# Reading an acidic helical surface: a minibinder on a helix-hairpin-helix domain protein

A single glutamate, held in a helix of the target, is the busiest meeting point of this site: two helices of the binder converge on it, bringing aromatic, aliphatic and positively charged side chains to the same acidic residue. The target is a helix-hairpin-helix domain-containing protein from Streptosporangiales, and the binder is a minibinder of 88 residues. Both the structures and the outcomes described here are computed; no experiment has measured them.

Target sequence: MMFGGSLHAYVIRRRVFFHPVPSPSVGSPSPKDTTALRRPPPHLVPAPAEPSSLQVAAEQARRRLDARAEARALAASDPALARELGIGRPDLPRGYDDGGLVDVNHCPPEVLATLPGLTPELVERVVRAREECGGFVSVEELSVLAELPPRLTPRLAEQTIYLS

Starting design, the first working design: EEEEEEEEEFEIRARLSEGQIEEILEKIEELKRLAESGPMSYNEAVKEFFQIMQELEQYEVPPEIRKELWRLIKEAFRAFRRRRRRAA

Here is the predicted structure of the unmutated complex.
């Protein structure tokens, strides 16, 4: 029963409107040139719409970065709490939003595979190096000991954390 | 052959020269000596080795040379980790 829902609402919203069409919002502010809609800049959807799309994306990225920075600060000041909150462990049930960090030292290979650029072969290298070395202290150590391509390191640095 | 030679540009930019290989080997040996007796901290050593890896990524390195350089880097890294354990 798709109507239970969305569809009729979709139609109604169109009528409500929104801006366009010659809808009666005609109150055309500019009398004669209302026909100039054709070159609508109009759509007019106002510049805000476009800036707001870019702003939304930028703001989401900023929030993610802020969450990561907060999680890193917490891990530095209270490691036991960081572990308790599951920072870096998206595979565990948890409520704390760490901005998507991955604790390379403790997460399962399936989580490692979500990191940018980590192919299955590279994930195997990380797991092996982790077992041989007992874990890593930084993304640079990870890259050296697991033989990861260095060009991955900047993106990995943004998403990884190394809890003891 | 000339303007569109991606291989030519690749070879020009990507090949590691013998002098560059020697320089990298010298850096690795120096880091290894520092791991045994010098004052360089472990974190500094890690950054130096990572810098070497970054440099190597910019070049086409023959597989045999890459394998040997990698072996030397990991050997030096193990020496630093042993020193770190003794200091702890």
């Amino acid at each position: 029963m798709m109507f239970g829902g969305s569809l009729h609402a979709y139609v109604i919203r169109r009528r409500v409107f929104f801006h366009p069409v010659p809808s009666p919002s005609v109150g055309s502010p500019s009398p004669k040139d209302t026909t100039a809609l054709r070159r609508p800049p109009p759509h007019l959807v106002p510049a805000p719409a476009e800036p707001s799309s870019l702003q939304v994306a930028a703001e989401q990225a900023r929030r993610r970065l802020d969450a990561r920075a907060e999680a890193r600060a917490l891990a530095a000041s209270d490691p036991a709490l960081a572990r308790e909150l599951g920072i870096g462990r998206p595979d565990l049930p948890r409520g704390y939003d760490d901005g998507g960090l991955v604790d390379v030292n403790h997460c399962p290979p399936e989580v490692l595979a979500t990191l940018p650029g980590l192919t299955p072969e590279l994930v195997e290298r990380v797991v092996r190096a982790r077992e041989e070395c007992g874990g890593f202290v930084s993304v640079e150590e990870l890259s050296v000991l697991a033989e990861l391509p260095p060009r991955l390191t900047p993106r990995l640095a943004e998403q990884t954390i190394y809890l003891s | 052959e000339e303007e569109e030679e991606e291989e030519e540009e690749f070879e020009i930019r990507a090949r590691l020269s013998e002098g560059q290989i020697e320089e990298i080997l010298e850096k690795i040996e120096e880091l290894k000596r520092l791991a045994e007796s010098g004052p360089m901290s472990y974190n500094e050593a890690v950054k130096e080795f990572f810098q070497i890896m970054q440099e190597l990524e910019q070049y086409e390195v023959p597989p045999e040379i890459r394998k040997e350089l990698w072996r030397l880097i990991k050997e030096a890294f193990r020496a630093f980790r042993r020193r770190r354990r003794r200091a702890a």

The glutamate is the target's E141. In the starting model, the binder's Y42 hydrogen-bonds to it and lies against it, V46 covers it together with the target's E140, F77 reaches it along with V144 and L145, and R81 forms a salt bridge with it while also hydrogen-bonding to the backbone of C133. Y42 and V46 belong to the binder's helix 2, F77 and R81 to its helix 3. Further along helix 2, F50, M53 and E57 extend toward the target's P150. On helix 3, W70 and K74 sit beside the target's E147, in a loop.

## Helix 2 beside P150 and T153

The first mutant is F49I+E57L. In the working design, F49 only grazes the target's V144, while E57 rests against P150 and forms a salt bridge with R151. Predicted binding is weaker, and the working design stays as it was. The model gives no placement of this mutant that can be trusted, so its new contacts can't be read. One possible factor is that leucine cannot keep the charge pairing with R151, but the two mutations are not separated here.

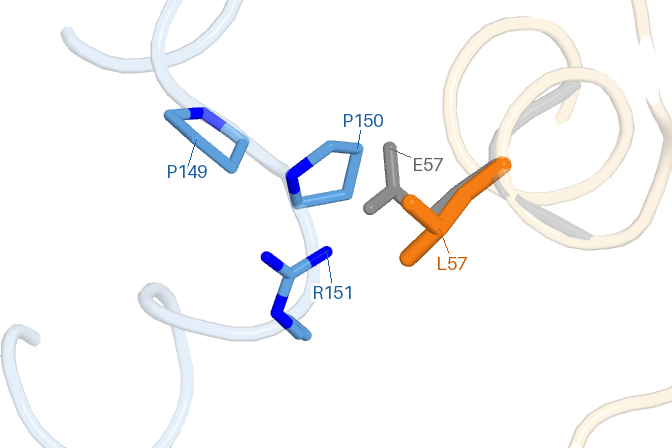
The binder's E57L, laid onto the earlier design's pose, near the target's P149, P150 and R151, with the old side chain gray, the new one orange and the target's residues blue. Dashes in these pictures mark polar contacts in a single prediction; the description keeps to bonds found in a majority of the models.

Next comes F50Y. F50 sits in the middle of helix 2, where its ring lies against the target's E140, S143, P150 and T153. The prediction puts this mutant level with the working design, which is kept. Y50 still covers S143, P150 and T153, loses E140, and adds hydrogen bonds to T153 and to the backbone of P150. Tyrosine retains the aromatic ring, which probably explains why so little changes; the added polar contacts bring no predicted gain.

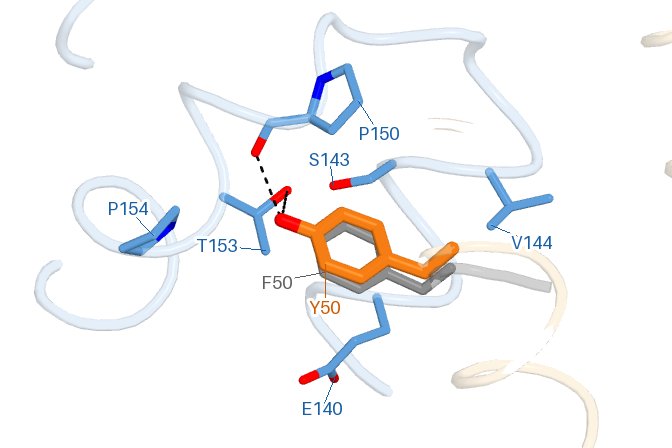
The binder's F50Y among the target's E140, S143, V144, P150, T153 and P154.

The same position changes again in N43L+F50R. N43, near the start of helix 2, just brushes the target's V137, and F50 makes the contacts already described. This mutant is predicted to bind far more weakly, so it is not carried forward. No reliable placement emerges, and the contacts cannot show what went wrong. Arginine puts a charge where an aromatic ring lay against partly nonpolar surface, a plausible handicap, though N43L may share the blame.

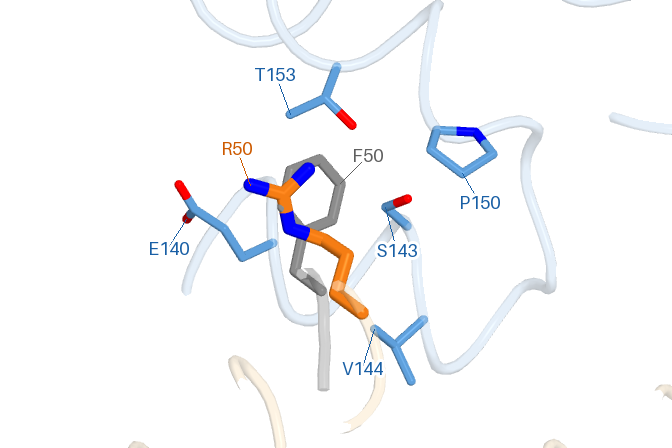
The binder's F50R near the target's E140, S143, V144, P150 and T153.

F50S+M53W redistributes bulk along the same helix: the ring at 50 shrinks to a small polar side chain, while M53, which rests against the target's V144 and P150, becomes a large aromatic. The mutant comes out behind in the prediction, and the working design remains in place. Again the model offers no dependable pose. Serine is too small to replace the surface covered by F50, which may contribute, but the pair cannot be divided into separate effects.

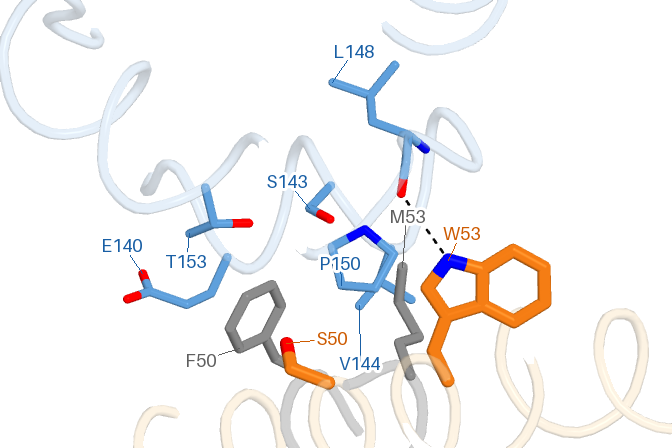
The binder's F50S and M53W near the target's E140, S143, V144, L148, P150 and T153.

E57A tests position 57 alone. The glutamate contacts the target's P150 and pairs with R151; alanine removes the charge and most of the side chain. Predicted binding is about the same, and the working design is retained. A57 still touches P150, and the binder's R81 now also lies against E141. The salt bridge to R151 therefore seems to add little to the prediction, which makes its loss a weak explanation for the first mutant's result.

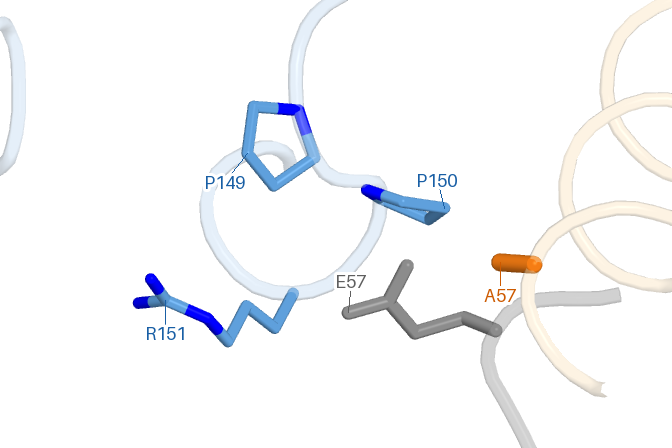
The binder's E57A beside the target's P149, P150 and R151.

## Helix 3 between E147 and C133

E4Q+W70R joins a mutation in helix 1 to one in helix 3. E4 has no steady contact with the target; W70 lies against the target's E147. This mutant is predicted to strengthen binding by a large margin and becomes the new working design. Q4 still makes no steady contact, while R70 reaches both E147 and P149. Elsewhere, R71 now meets E147, R78 meets L145, and K67 comes close to R125, a pairing of like charges. Arginine's positive charge plausibly suits the acidic E147 better than tryptophan's neutral ring, although E4Q was never tested separately.

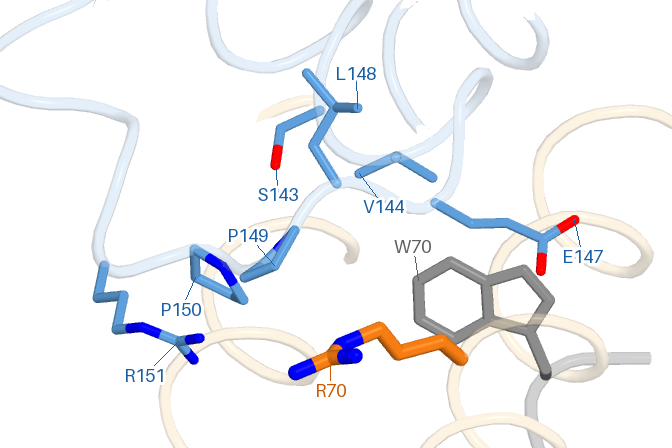
The binder's W70R near the target's S143, V144, E147, L148, P149, P150 and R151.

R81K is a single mutation that preserves positive charge. In the working design R81, on helix 3, hydrogen-bonds to the backbone of the target's C133, rests against C133 and L145, and forms a salt bridge with E141. The mutant is predicted to bind far more weakly, and the change is dropped. K81 keeps the salt bridge and the contact with C133 but loses the backbone hydrogen bond and L145. R70 also leaves P149, and R71 leaves E147. Charge alone appears insufficient here: arginine's larger, multiply hydrogen-bonding head group probably serves this spot better than lysine's single amine.

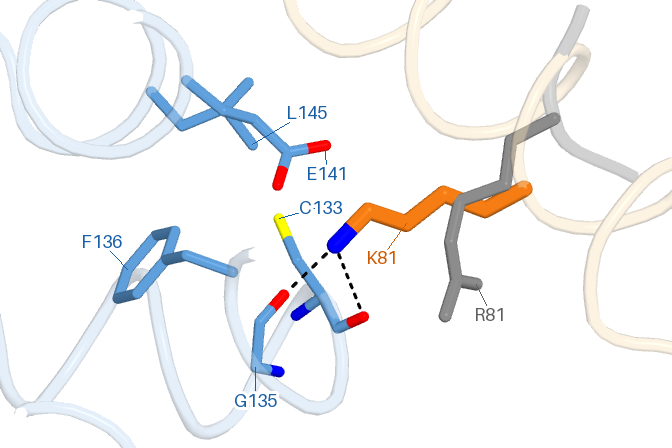
The binder's R81K near the target's C133, G135, F136, E141 and L145, with the old binder laid onto the new pose.

## Both helices around V144

M53G+F77E alters both helices at once. M53 covers the target's V144, E147 and P150; F77 lies against E141, V144 and L145. Predicted binding is far weaker, leaving the working design unchanged. G53 scarcely reaches P150, and E77 keeps L145 but sits close to E141 with the same negative charge. Q54 gains P150 and R70 forms a salt bridge with E147, while F50 loses V144 and R70 loses P149. Repulsion between E77 and E141 is a likely contributor, but the share owed to M53G remains unknown.

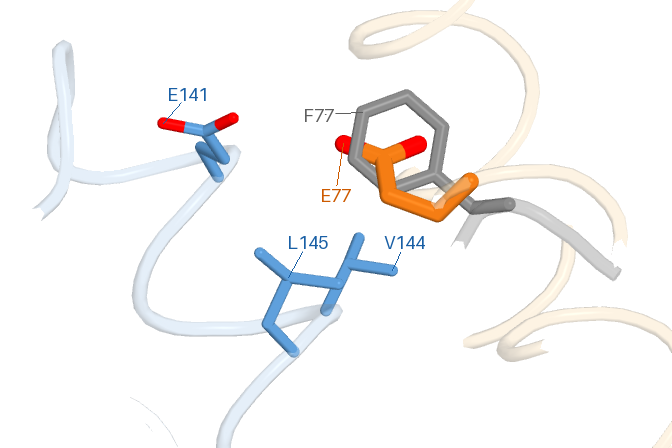
The binder's F77E near the target's E141, V144 and L145.

## Helix 3 over L145

R78L exchanges a charged side chain for an aliphatic one. R78 forms a salt bridge with the target's E132 and also lies against L145. The mutant comes out ahead in the prediction and becomes the working design. L78 gives up the salt bridge but keeps L145, and the neighbouring K74 gains a hydrogen bond to that residue's backbone. R71 no longer meets E147, and K67 moves away from R125. The nonpolar match between L78 and L145 may be worth more here than the lost charge pair.

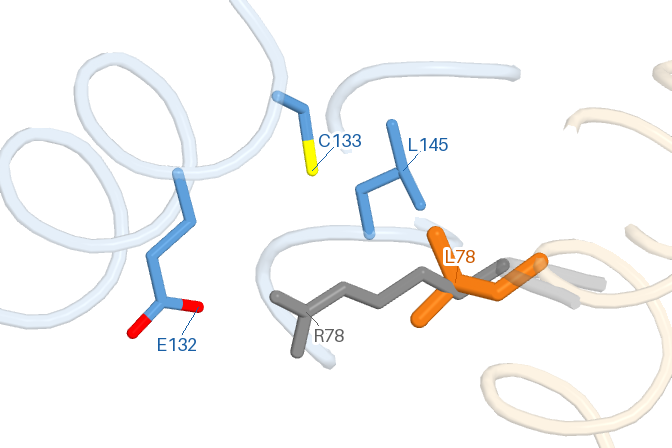
The binder's R78L near the target's E132, C133 and L145.

In K74A, that neighbour loses its charge. K74 hydrogen-bonds to the backbone of the target's L145, forms a salt bridge with E147 and rests against both. The prediction shows no clear change, so the working design is kept. A74 still touches L145 and E147. F49 now meets V144, R70 meets E147, and K67 returns close to R125, while M53 loses S143. The positive charge of R70 beside E147 may compensate for the missing lysine.

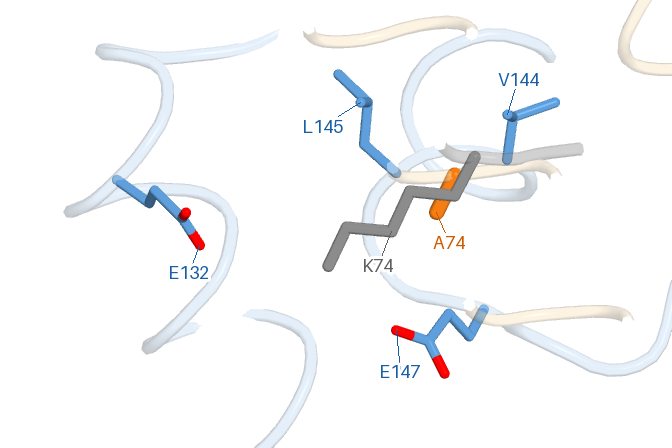
The binder's K74A near the target's E132, V144, L145 and E147.

## Helix 2 from V144 to P150

F49I now appears alone. F49 barely meets the target's V144 in the working design, so little direct contact is at stake. Yet the mutant is predicted to weaken binding greatly, and the working design stands. I49 actually makes a fuller contact with V144, but the whole binder shifts: V46 leaves E141, F50 leaves V144, and K74 exchanges E147 for a salt bridge with E132. R81 gains E141 and a hydrogen bond to the backbone of G135. Contacts at position 49 do not explain the size of the loss.

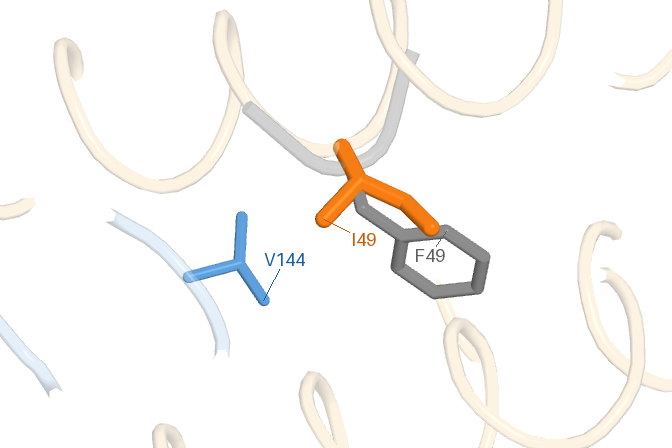
The binder's F49I beside the target's V144.

E57F+R71F places two aromatics at the interface's edges. E57 rests against the target's P150, and R71, on helix 3, only skims E147. The mutant is predicted to bind much more weakly, and neither mutation is adopted. F57 covers both P149 and P150, but F71 has no steady contact. The binder shifts, with R70 forming a salt bridge to E147 and R81 hydrogen-bonding to the backbone of G135. Extra contact with the prolines evidently does not rescue the prediction, and the contacts do not reveal which mutation matters more.

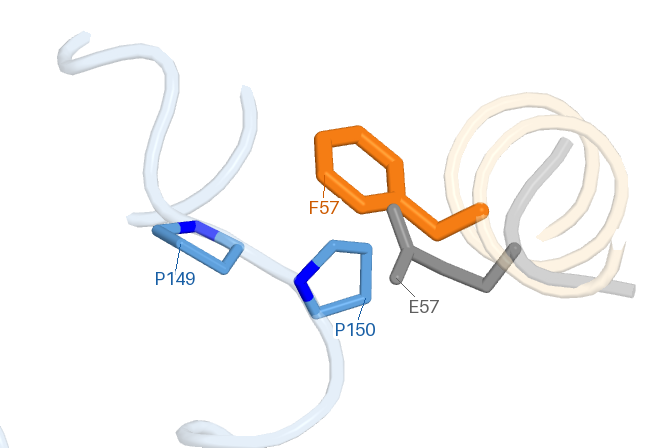
The binder's E57F near the target's P149 and P150, with the old binder laid onto the new pose.

## The aromatic of helix 3

K67N+F77W enlarges the ring at position 77. K67 merely skims the target's E147, whereas F77 lies against E141, V144 and L145. Predicted binding again falls far below that of the working design, which is retained. N67 makes no steady contact. W77 keeps all of F77's partners and even adds a hydrogen bond to E141, while K74 loses its contact with E147 and R81 gains the backbone of G135. Tryptophan's greater bulk may fit poorly, but K67N prevents a firm assignment.

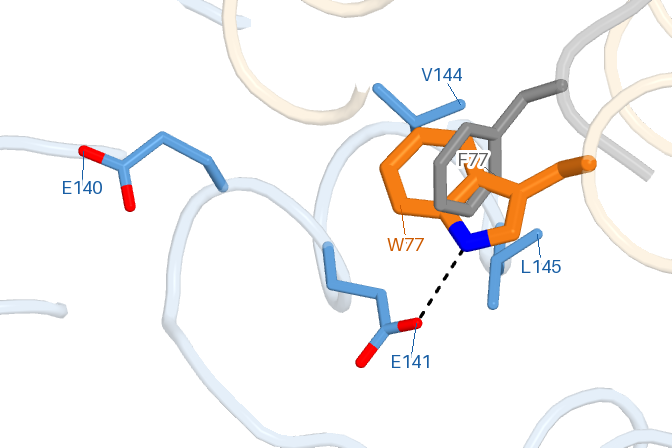
The binder's F77W near the target's E140, E141, V144 and L145.

## Helix 2 over E140 and E141

V46I+M53S adds a little bulk at one position and removes it at another. V46 lies against the target's E140 and E141; M53 covers S143, V144 and P150. This mutant is predicted to bind more tightly and becomes the working design. I46 keeps both glutamates, S53 just grazes P150, F49 now meets V144 and R70 meets E147. Isoleucine offers more nonpolar surface to the carbon chains of the glutamates, a possible benefit, but the gain belongs to the pair.

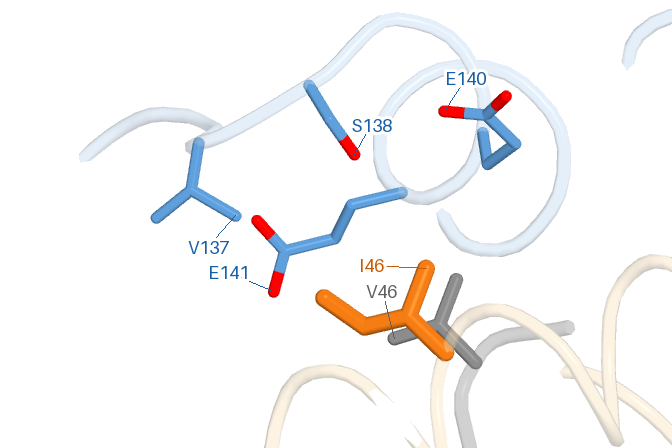
The binder's V46I near the target's V137, S138, E140 and E141, with the old binder laid onto the new pose.

## Helix 3 facing V144 and L145

E22R+F77L combines a helix 1 residue without steady target contact and the phenylalanine that rests against the target's E141, V144 and L145. The pair is predicted to bind about as well as the working design, so no change is carried forward. R22 also lacks steady contact, while L77 keeps V144 and L145 but loses E141. The binder shifts: F49 loses V144, K74 loses its hydrogen bond to the backbone of L145, and L78 loses L145, while R81 gains the backbone of G135. Leucine's nonpolar character probably preserves enough of the match.

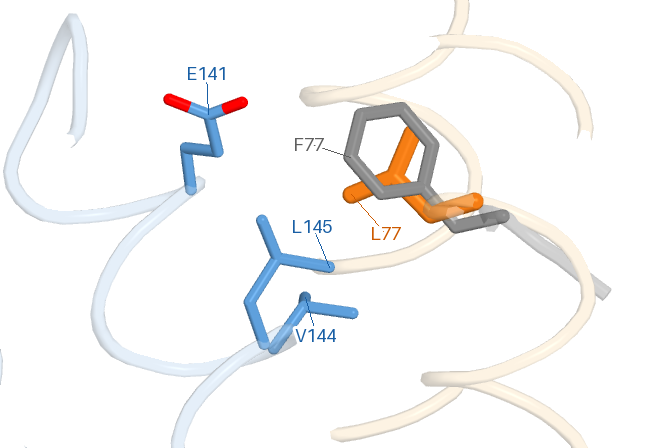
The binder's F77L near the target's E141, V144 and L145.

The overall best is therefore the design carrying E4Q, V46I, M53S, W70R and R78L, predicted to bind far more strongly than the starting design.

Final design: EEEQEEEEEFEIRARLSEGQIEEILEKIEELKRLAESGPMSYNEAIKEFFQISQELEQYEVPPEIRKELRRLIKEAFLAFRRRRRRAA

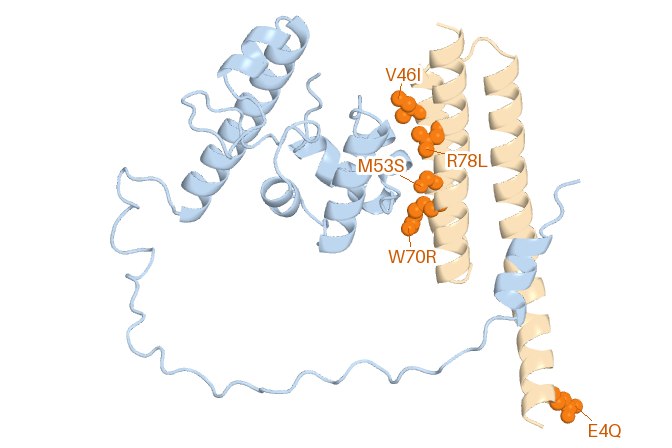
The whole final complex, with the target pale blue, the binder pale orange and the side chains that differ from the start shown as orange spheres.

## What this target wants from a binder

The predictions favor two helices that cover the nonpolar patches while answering the target's acidic residues. On helix 2, an aromatic at position 50 suits the surface formed by S143, P150 and T153: phenylalanine and tyrosine fare alike, while arginine and serine appear only in losing pairs. F49 is best kept, since isoleucine is costly even alone, for reasons its contacts do not show. Isoleucine at 46 and serine at 53 are favored together; Y42, untested, remains a sensible partner for E141. Position 57 needs no charge, since alanine does equally well, and larger nonpolar replacements there occur only in losing pairs.

On helix 3, the clearest demand is arginine at 81, because lysine keeps the charge but not the predicted strength. Leucine at 78 suits L145, and arginine at 70 suits E147, with the small doubt left by its companion E4Q. Position 77 favors a nonpolar side chain of moderate size, phenylalanine or leucine; glutamate beside E141 and the bulkier tryptophan are best avoided, though both were tested in pairs. K74 makes good contacts, but its charge appears dispensable. More contacts do not by themselves promise stronger predicted binding: what matters is whether a side chain suits its surroundings and leaves the rest of the interface in place.